Side-chain changes in a minibinder designed against a PqqD family protein

The target is a PqqD family protein from Bacillaceae, or possibly one domain of it.

Target sequence: MDKYIRNEQYDVTTNFDNEWIILNTDRFTVTKINDIGGFCWTLLKQPQSVHTLTQAIKQEYVEVNESIEKDIHHFLSELLTLNLINYAS

Starting minibinder: MNIIEKFLKIVYLLLNYLSRNKRSLLIHFEFSEFLFEGLDEEDVDDVFEEMIEELEKAEEEDEESAVLSLEFDPQQPFPNQYRVDIKFFKI

The two are predicted to dock like this:
């Protein structure tokens, strides 16, 4: 079971009205993620798996589609590609 | 206006536009440093509008990415110097 953790060395995170913005002024990147993605981003300050993120989302949100675990896996894949998270172990 | 200030201006414009974009789980913009070196302050708004046009066109065509390439100097020797890469992941 793979675990993931935020790579915070070069990025600044801010939140406005459930909008999550991650800025990197050294690389000139801006990343916007939605409310559920931002919830995951907060939890990723500690090592997380697809399973633990999925369970946390199901506890926090009333209606979650059945594909949420697959969507979170794809989301983590994208964050890895963008170097916003790393493998924790 | 220095390079960082131009970048932050585009970020502020993006925040206003993206405040209601709940369709995408993630949208990522990557700007070339040379874009901001060649860009006059008055051109920042034009770059923003072109970025939004390319993003909306890509979304209408059900694509997951878009690239905006701008030419400010026809003698520019390298591709990708005046470039914005846009990637988005839909739910």
């Amino acid at each position: 079971m793979d675990k993931y953790i935020r790579n915070e060395q070069y990025d600044v995170t801010t939140n406005f009205d459930n909008e999550w913005i991650i800025l990197n002024t050294d690389r000139f990147t801006v990343t916007k993620i939605n409310d559920i993605g931002g919830f995951c981003w907060t939890l990723l300050k500690q090592p997380q798996s697809v399973h633990t993120l999925t369970q946390a989302i199901k506890q926090e949100y009333v209606e979650v589609n059945e594909s949420i675990e697959k969507d979170i896996h794809h989301f983590l894949s994208e964050l890895l590609t963008l170097n916003l998270i790393n493998y924790a172990s | 206006m220095n390079i960082i200030e131009k970048f932050l201006k585009i970020v502020y414009l993006l925040l206003n536009y993206l405040s209601r974009n709940k369709r995408s789980l993630l949208i990522h913009f990557e700007f070339s440093e040379f874009l901001f070196e060649g860009l006059d302050e008055e051109d920042v708004d034009d770059v923003f509008e072109e970025m939004i046009e390319e993003l909306e066109k890509a979304e209408e065509e059900d694509e997951e990415s878009a690239v905006l390439s701008l030419e400010f100097d026809p003698q520019q020797p390298f591709p990708n110097q005046y470039r914005v890469d846009i990637k988005f992941f839909k739910i």

The structures and binding effects described here, however plausible, are computed and have not been measured.

The first candidate carries L15M and K87N and is a poorer predicted binder than the starting design. In the binder's first helix, Met15 keeps leucine's contact with target Ile21 and also reaches Thr14 and Phe16. In the third strand, however, the short, neutral Asn87 cannot replace the salt bridge from Lys87 to target Glu78. That loss plausibly outweighs the added contact, and neither mutation is kept.

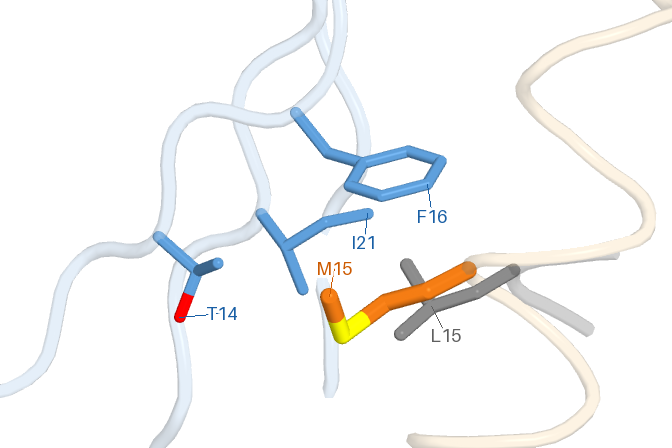
L15M beside target Thr14, Phe16 and Ile21, with the old side chain in gray, the new one in orange and target residues in blue. Each close-up shows one of several predicted models, with close polar atoms joined by dashes; the text goes by what most predictions agree on, which may be fewer bonds.

With S19D and I91V, computed binding goes down relative to the start. Binder Ser19, in the first helix, forms a hydrogen bond involving the backbone with target Glu19, whereas Asp19 makes no lasting contact, perhaps because the two negative charges repel. At the binder's C-terminus, valine only grazes target Asp71, as isoleucine does, so position 19 is the likelier cause.

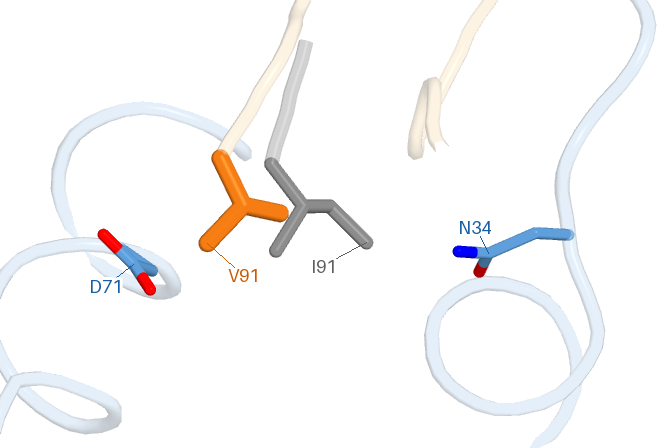
I91V with target Asn34 and Asp71.

Combining L15S and F89Y leaves predicted affinity essentially unchanged. The small, polar Ser15 hardly reaches target Ile21. In the binder's third strand, Phe89 lies against target His74, Phe75 and Glu78, while Tyr89 merely brushes His74. The contacts do not explain why these losses cost so little, and the starting design stays in place.

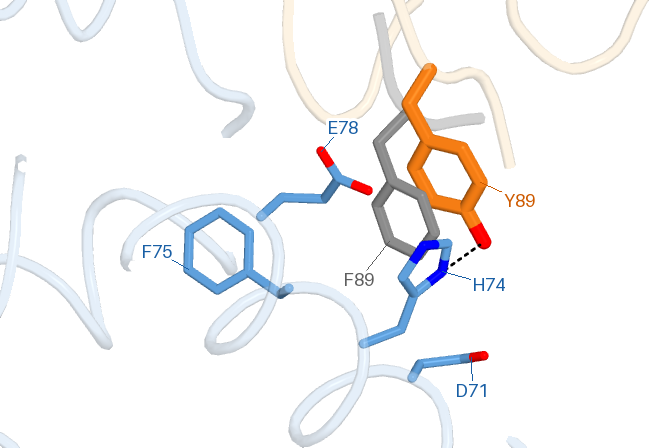
F89Y with target Asp71, His74, Phe75 and Glu78.

The next candidate introduces L25F and I91N, and computed binding goes up. Position 25 lies in the binder's first strand, which pairs with a target strand. Phe25 preserves the backbone hydrogen bond to target Asn34 and the contact with Phe75, and its broader ring also meets Asn34 and His74. Binder Asn91 lies lightly against target Asn34 instead of Asp71. Binder Ser24 gains a backbone hydrogen bond with target Lys32, although Phe89 loses its contact with His74. Fuller packing by the ring may explain the gain, but the mutations are not tested separately. Both enter the best design so far.

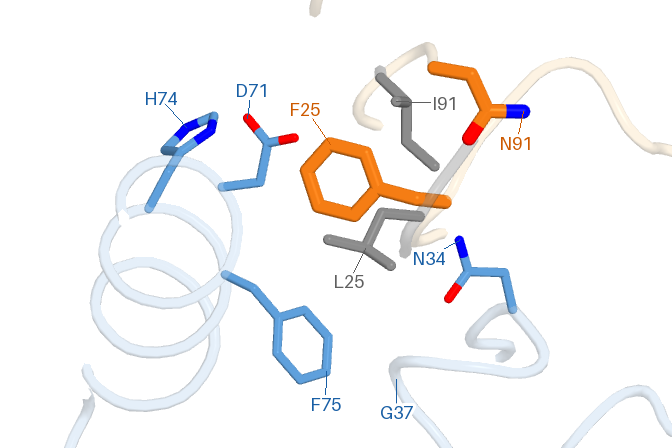
L25F and I91N with target Asn34, Gly37, Asp71, His74 and Phe75.

Adding L18P and F25Y to that design decreases predicted affinity. Binder Leu18 rests against target Ile21 and Lys32; proline gives up these contacts and probably distorts the first helix. Tyr25 retains the backbone bond and reaches target Ile36, Asp71 and Ile72 in place of His74. Nearby hydrogen bonds rearrange, and the binder loses both the salt bridge from Lys22 to target Glu19 and the contact from Leu26 to target Ile33. The tyrosine's wider reach does not rescue the pair.

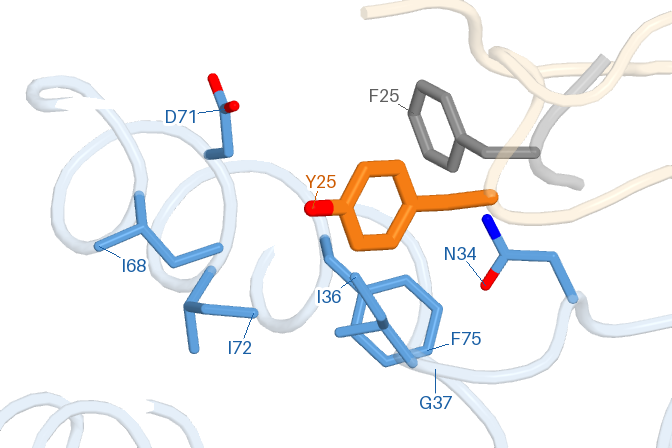
F25Y with target Asn34, Ile36, Gly37, Ile68, Asp71, Ile72 and Phe75.

F25M together with L26I gives a much poorer predicted binder. Met25 holds on to target Asn34 and Phe75 but not His74. Binder Leu26 fits among target Thr31, Ile33, Phe75 and Leu82, whereas Ile26 retains only Phe75, and Ser24 loses its bond to target Lys32. Isoleucine branches closer to the backbone than leucine, which suggests that this site depends on shape as well as hydrophobicity.

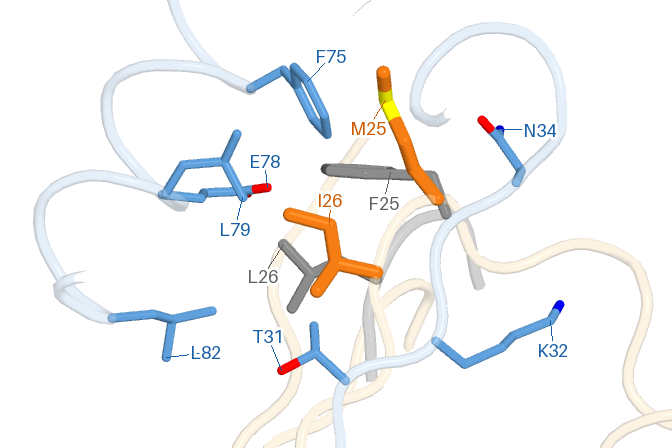
L26I and F25M with target Thr31, Lys32, Asn34, Phe75, Glu78, Leu79 and Leu82.

When I4K and S24F are introduced, predicted affinity increases. Near the start of the binder's first helix, Lys4 exchanges isoleucine's contact with target Phe28 for contact with Thr25 and a salt bridge to Asp26. Lysine suits this acidic loop, offering both a hydrocarbon stem and a positive tip. Binder Phe24, in a loop, gives up serine's bond to target Lys32 and only skims Asn34. Elsewhere, binder Val11 replaces Phe7 against target Val30, and Phe89 gains contact with target His74 and Phe75. The salt bridge is an attractive explanation, though it is not isolated. This becomes the best design so far, and the following candidates are built on it.

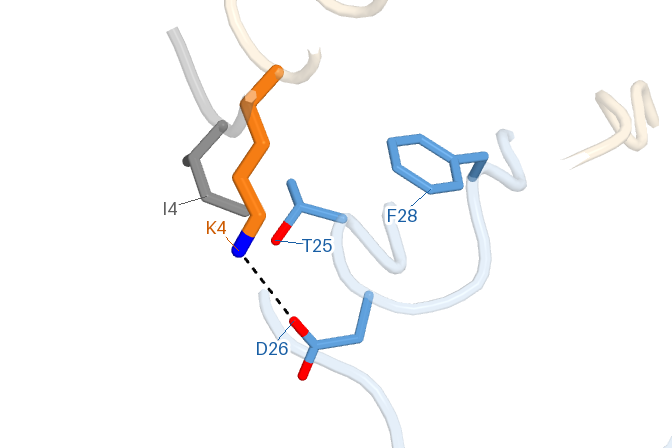
I4K with target Thr25, Asp26 and Phe28.

R23I and F25P send computed binding sharply down. Neither arginine nor isoleucine at binder loop position 23 contacts the target consistently. Pro25 keeps the backbone bond to target Asn34 but loses the ring's packing against Asn34, Gly37 and Phe75. Binder Phe89 also leaves target His74 and Phe75, and Asn91 loses a hydrogen bond to Asn34, suggesting that this whole end of the interface loosens.

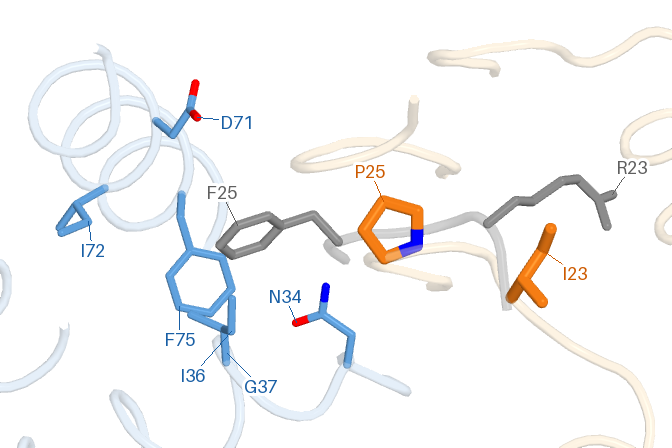
F25P and R23I with target Asn34, Ile36, Gly37, Asp71, Ile72 and Phe75.

Pairing R23I with K87F also yields a far poorer predicted binder. Binder Phe87 has no charge to offer target Glu78 and only grazes Leu82. Binder Phe89 loses Glu78 as well, and the bond from Asn91 to target Asn34 again disappears. The missing salt bridge echoes K87N, but R23I is shared with the previous candidate and may do harm of its own.

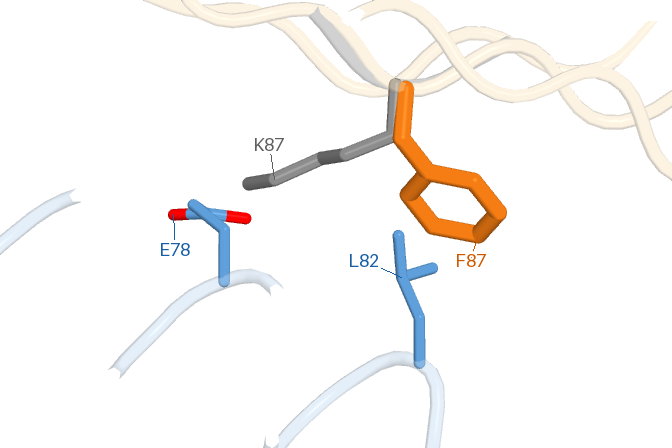
K87F with target Glu78 and Leu82.

For S19L with F25P, predicted affinity decreases steeply. The complex cannot be modelled reliably, so no new contacts can be assigned. Binder Ser19 has no persistent target contact in the best design so far, while Phe25 has a substantial role. Proline, which lacks the aromatic ring and fits poorly in strands, is therefore the stronger suspect.

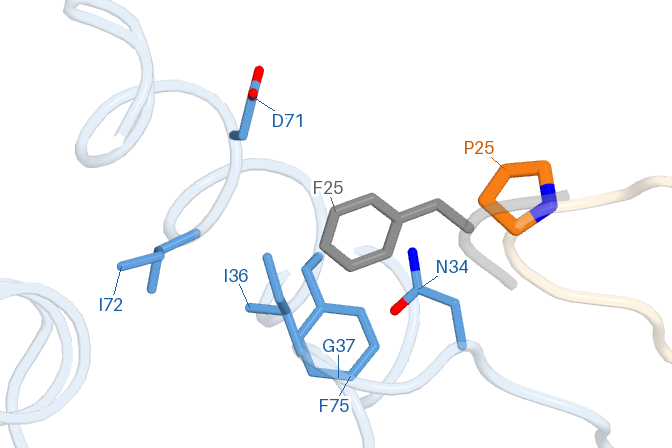
F25P with target Asn34, Ile36, Gly37, Asp71, Ile72 and Phe75.

The candidate bearing I3E and L26V is a much poorer predicted binder. Binder Ile3 lies against target Phe28, but Glu3 only brushes Lys32. Val26, shorter than leucine, keeps none of the contacts with target Thr31, Ile33, Phe75, Leu79 and Leu82. The binder shifts position, separating its Val11, Phe36 and Lys87 from target Val30, Phe28 and Glu78, respectively. Weakening separate hydrophobic anchors at once may account for the movement.

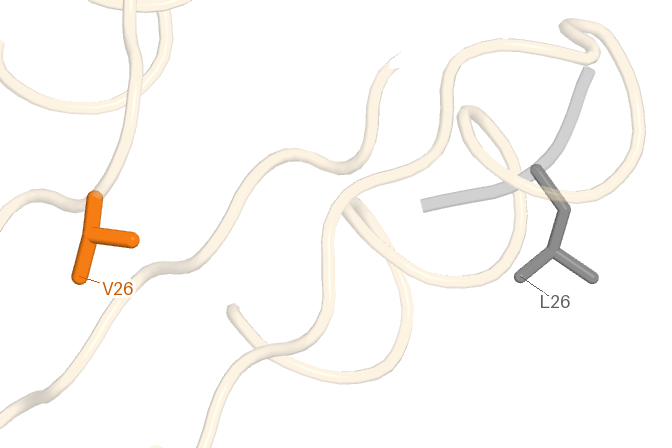
L26V, with the previous binder superposed on the candidate's pose and no target residue near enough to draw.

Computed binding goes down heavily with L14A and L26K, and the binder's placement becomes too uncertain to interpret. Binder Leu14 has only marginal contact with target Val30, although it may help support the first helix. Lysine at position 26 would put a charge among target Ile33, Phe75, Leu79 and Leu82, and the cost of burying it is the more likely explanation.

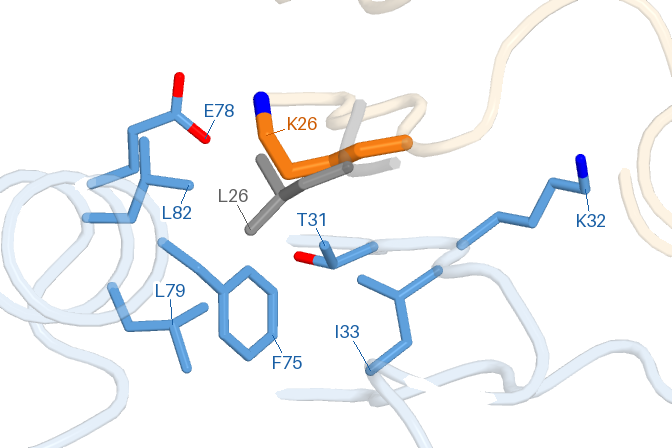
L26K with target Thr31, Lys32, Ile33, Phe75, Glu78, Leu79 and Leu82.

I27L and K87R leave computed binding about where it was. Binder position 27 bonds to target Lys32 through the backbone, which leucine does as readily as isoleucine. Arg87 preserves the salt bridge to target Glu78 and adds contact with Thr81, while binder Leu14 settles against target Val30. The result fits a preference for positive charge at position 87, but the mutations are not carried forward.

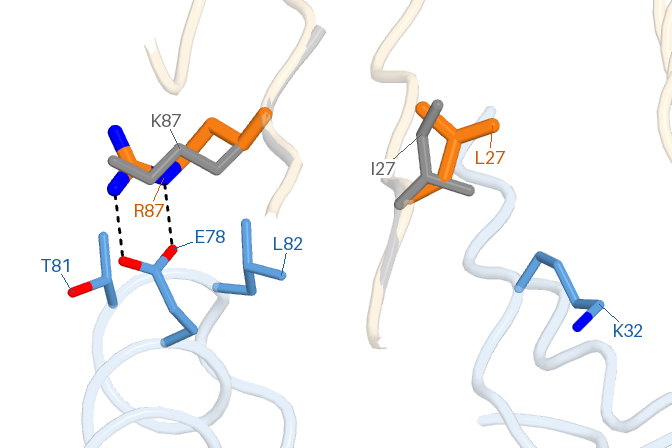
I27L and K87R with target Lys32, Glu78, Thr81 and Leu82.

With F7Y and H28V, predicted affinity decreases greatly. In the binder's first helix, Tyr7 stays against target Thr25 and Phe28, reaches Val30 and hydrogen-bonds to the Thr29 backbone. In the first strand, Val28 keeps histidine's contact with target Leu82 but loses Thr29 and the hydrogen bond to Thr31. Some neighboring contacts form, yet binder Lys4 loses its salt bridge and Leu26 parts from target Thr31. The polar histidine probably suits these threonines better, though the tyrosine may also disturb the helix.

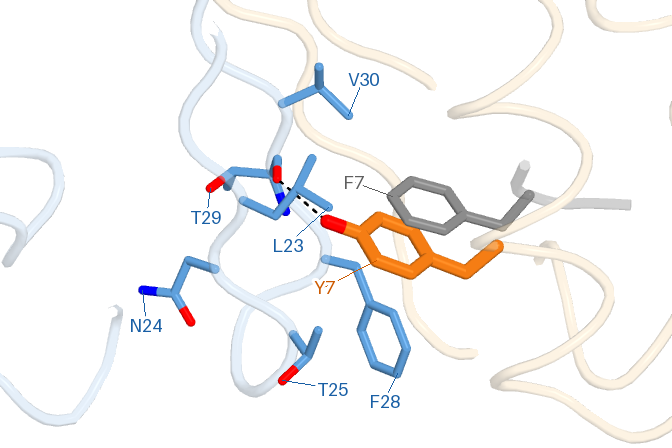
F7Y with target Leu23, Asn24, Thr25, Phe28, Thr29 and Val30.

L18W and K22H make a far poorer predicted binder. Binder Trp18 lies against target Lys32, as leucine does. In the following loop, Lys22 rests against target Glu19, whereas the shorter, largely neutral His22 only skims Glu19 and Lys32. Binder Lys4 also loses contact with target Thr25. These modest changes do not fully explain so large a drop.

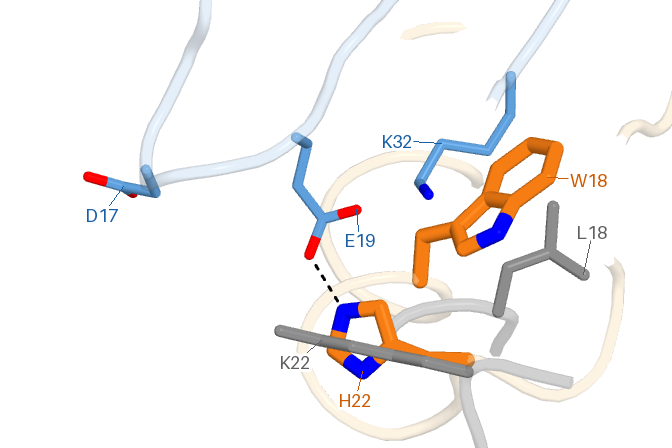
L18W and K22H with target Asp17, Glu19 and Lys32.

Introducing F36V and N91R brings computed binding far down. In the binder's second helix, Phe36 contacts target Phe28, which the smaller valine no longer reaches. At the C-terminus, Arg91 loses asparagine's hydrogen bond to target Asn34 and finds no stable partner. Each mutation removes an interaction, so either could be responsible.

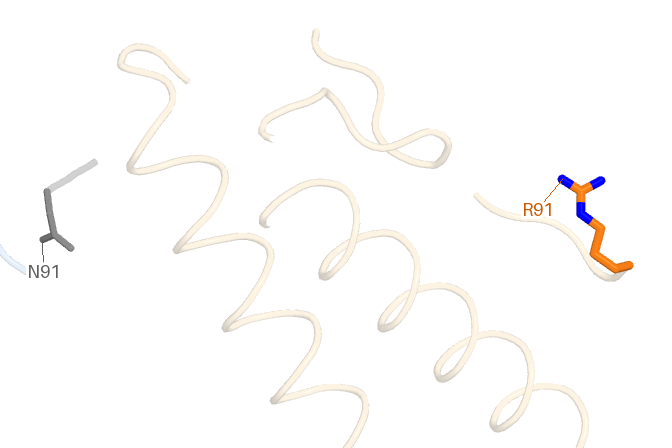
N91R, with the previous binder superposed on the candidate's pose and no target residue near enough to draw.

Predicted affinity decreases sharply with L14M and F31H, and no trustworthy arrangement of the complex emerges. Binder Leu14 is peripheral to the interface, but Phe31, in the first strand, both bonds to the backbone of target Phe28 and lies against that residue. A smaller, more polar histidine plausibly weakens this hydrophobic cluster, although an effect of Met14 cannot be excluded.

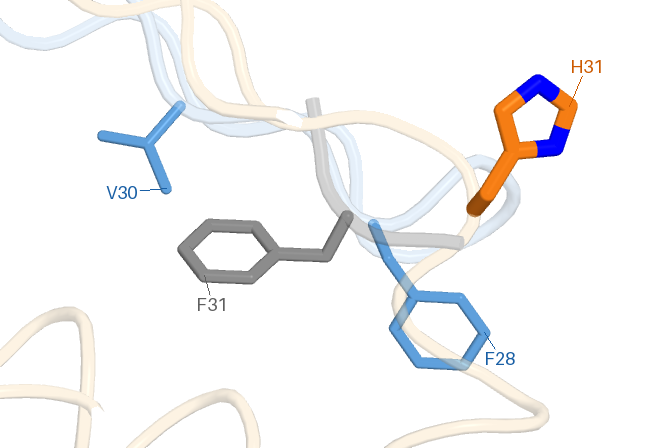
F31H with target Phe28 and Val30.

L18W combined with F36Y produces a much poorer predicted binder. Binder Trp18 now reaches target Ile21 and Val30 as well as Lys32, but Tyr36 loses target Phe28, and binder Phe89 loses target Phe75. The added hydroxyl may fit badly beside Phe28. However, both candidates with Trp18 fare poorly, so its bulk may also be a liability.

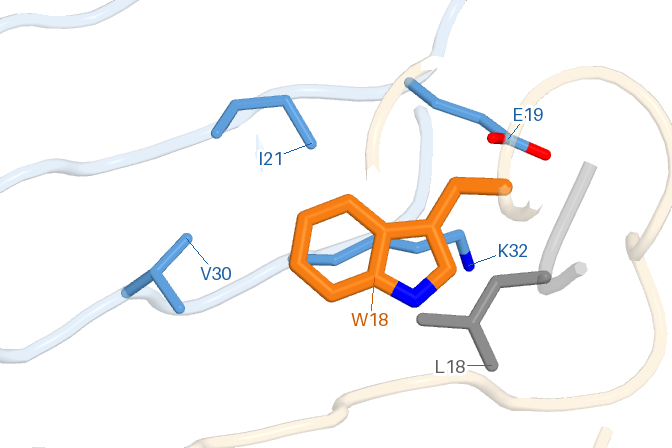
L18W with target Glu19, Ile21, Val30 and Lys32.

The best design overall thus carries I4K, S24F, L25F and I91N. It is a far better predicted binder than the start, and its interface is modelled with confidence.

Final minibinder: MNIKEKFLKIVYLLLNYLSRNKRFFLIHFEFSEFLFEGLDEEDVDDVFEEMIEELEKAEEEDEESAVLSLEFDPQQPFPNQYRVDIKFFKN

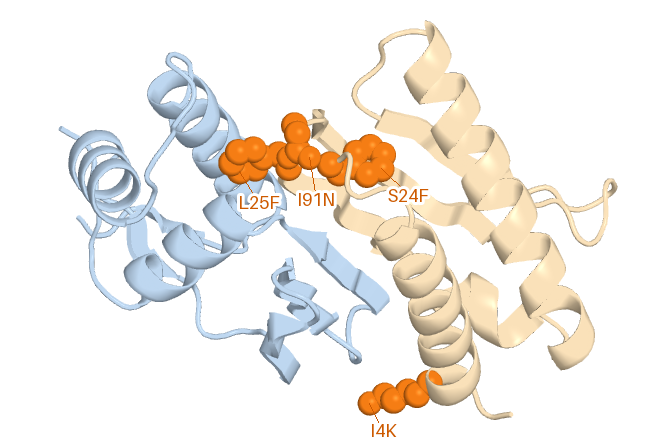
The final complex, with the target in pale blue, the binder in pale orange and side chains that differ from the start as orange spheres.

Although every mutation is tested in a pair, the predictions favor a recognizable interface. Binder positions 25, 27, 29 and 31 pair through the backbone with target Asn34, Lys32, Val30 and Phe28. Along that strand, the preferred side chains are phenylalanine at 25 against target Phe75, leucine at 26 in the adjoining hydrophobic site, and histidine at 28 for its bond to target Thr31. Target Phe28 is best surrounded by nonpolar groups, here binder Ile3, Phe7, Phe31 and Phe36. At the edges, the predictions favor lysine at binder position 4 for target Asp26, lysine or arginine at 87 for target Glu78, and asparagine at 91 for target Asn34. Binder positions 15, 27 and 89 appear more tolerant.

The predictions argue against proline at binder positions 18 and 25, a beta-branched or charged residue at 26, and loss of the positive charge at 87. They also disfavor smaller or more polar side chains around target Phe28 and, less certainly, tryptophan at binder position 18, isoleucine at 23 and an acidic residue near target Glu19. Extra contacts at one position seldom appear to make up for an anchor lost at another.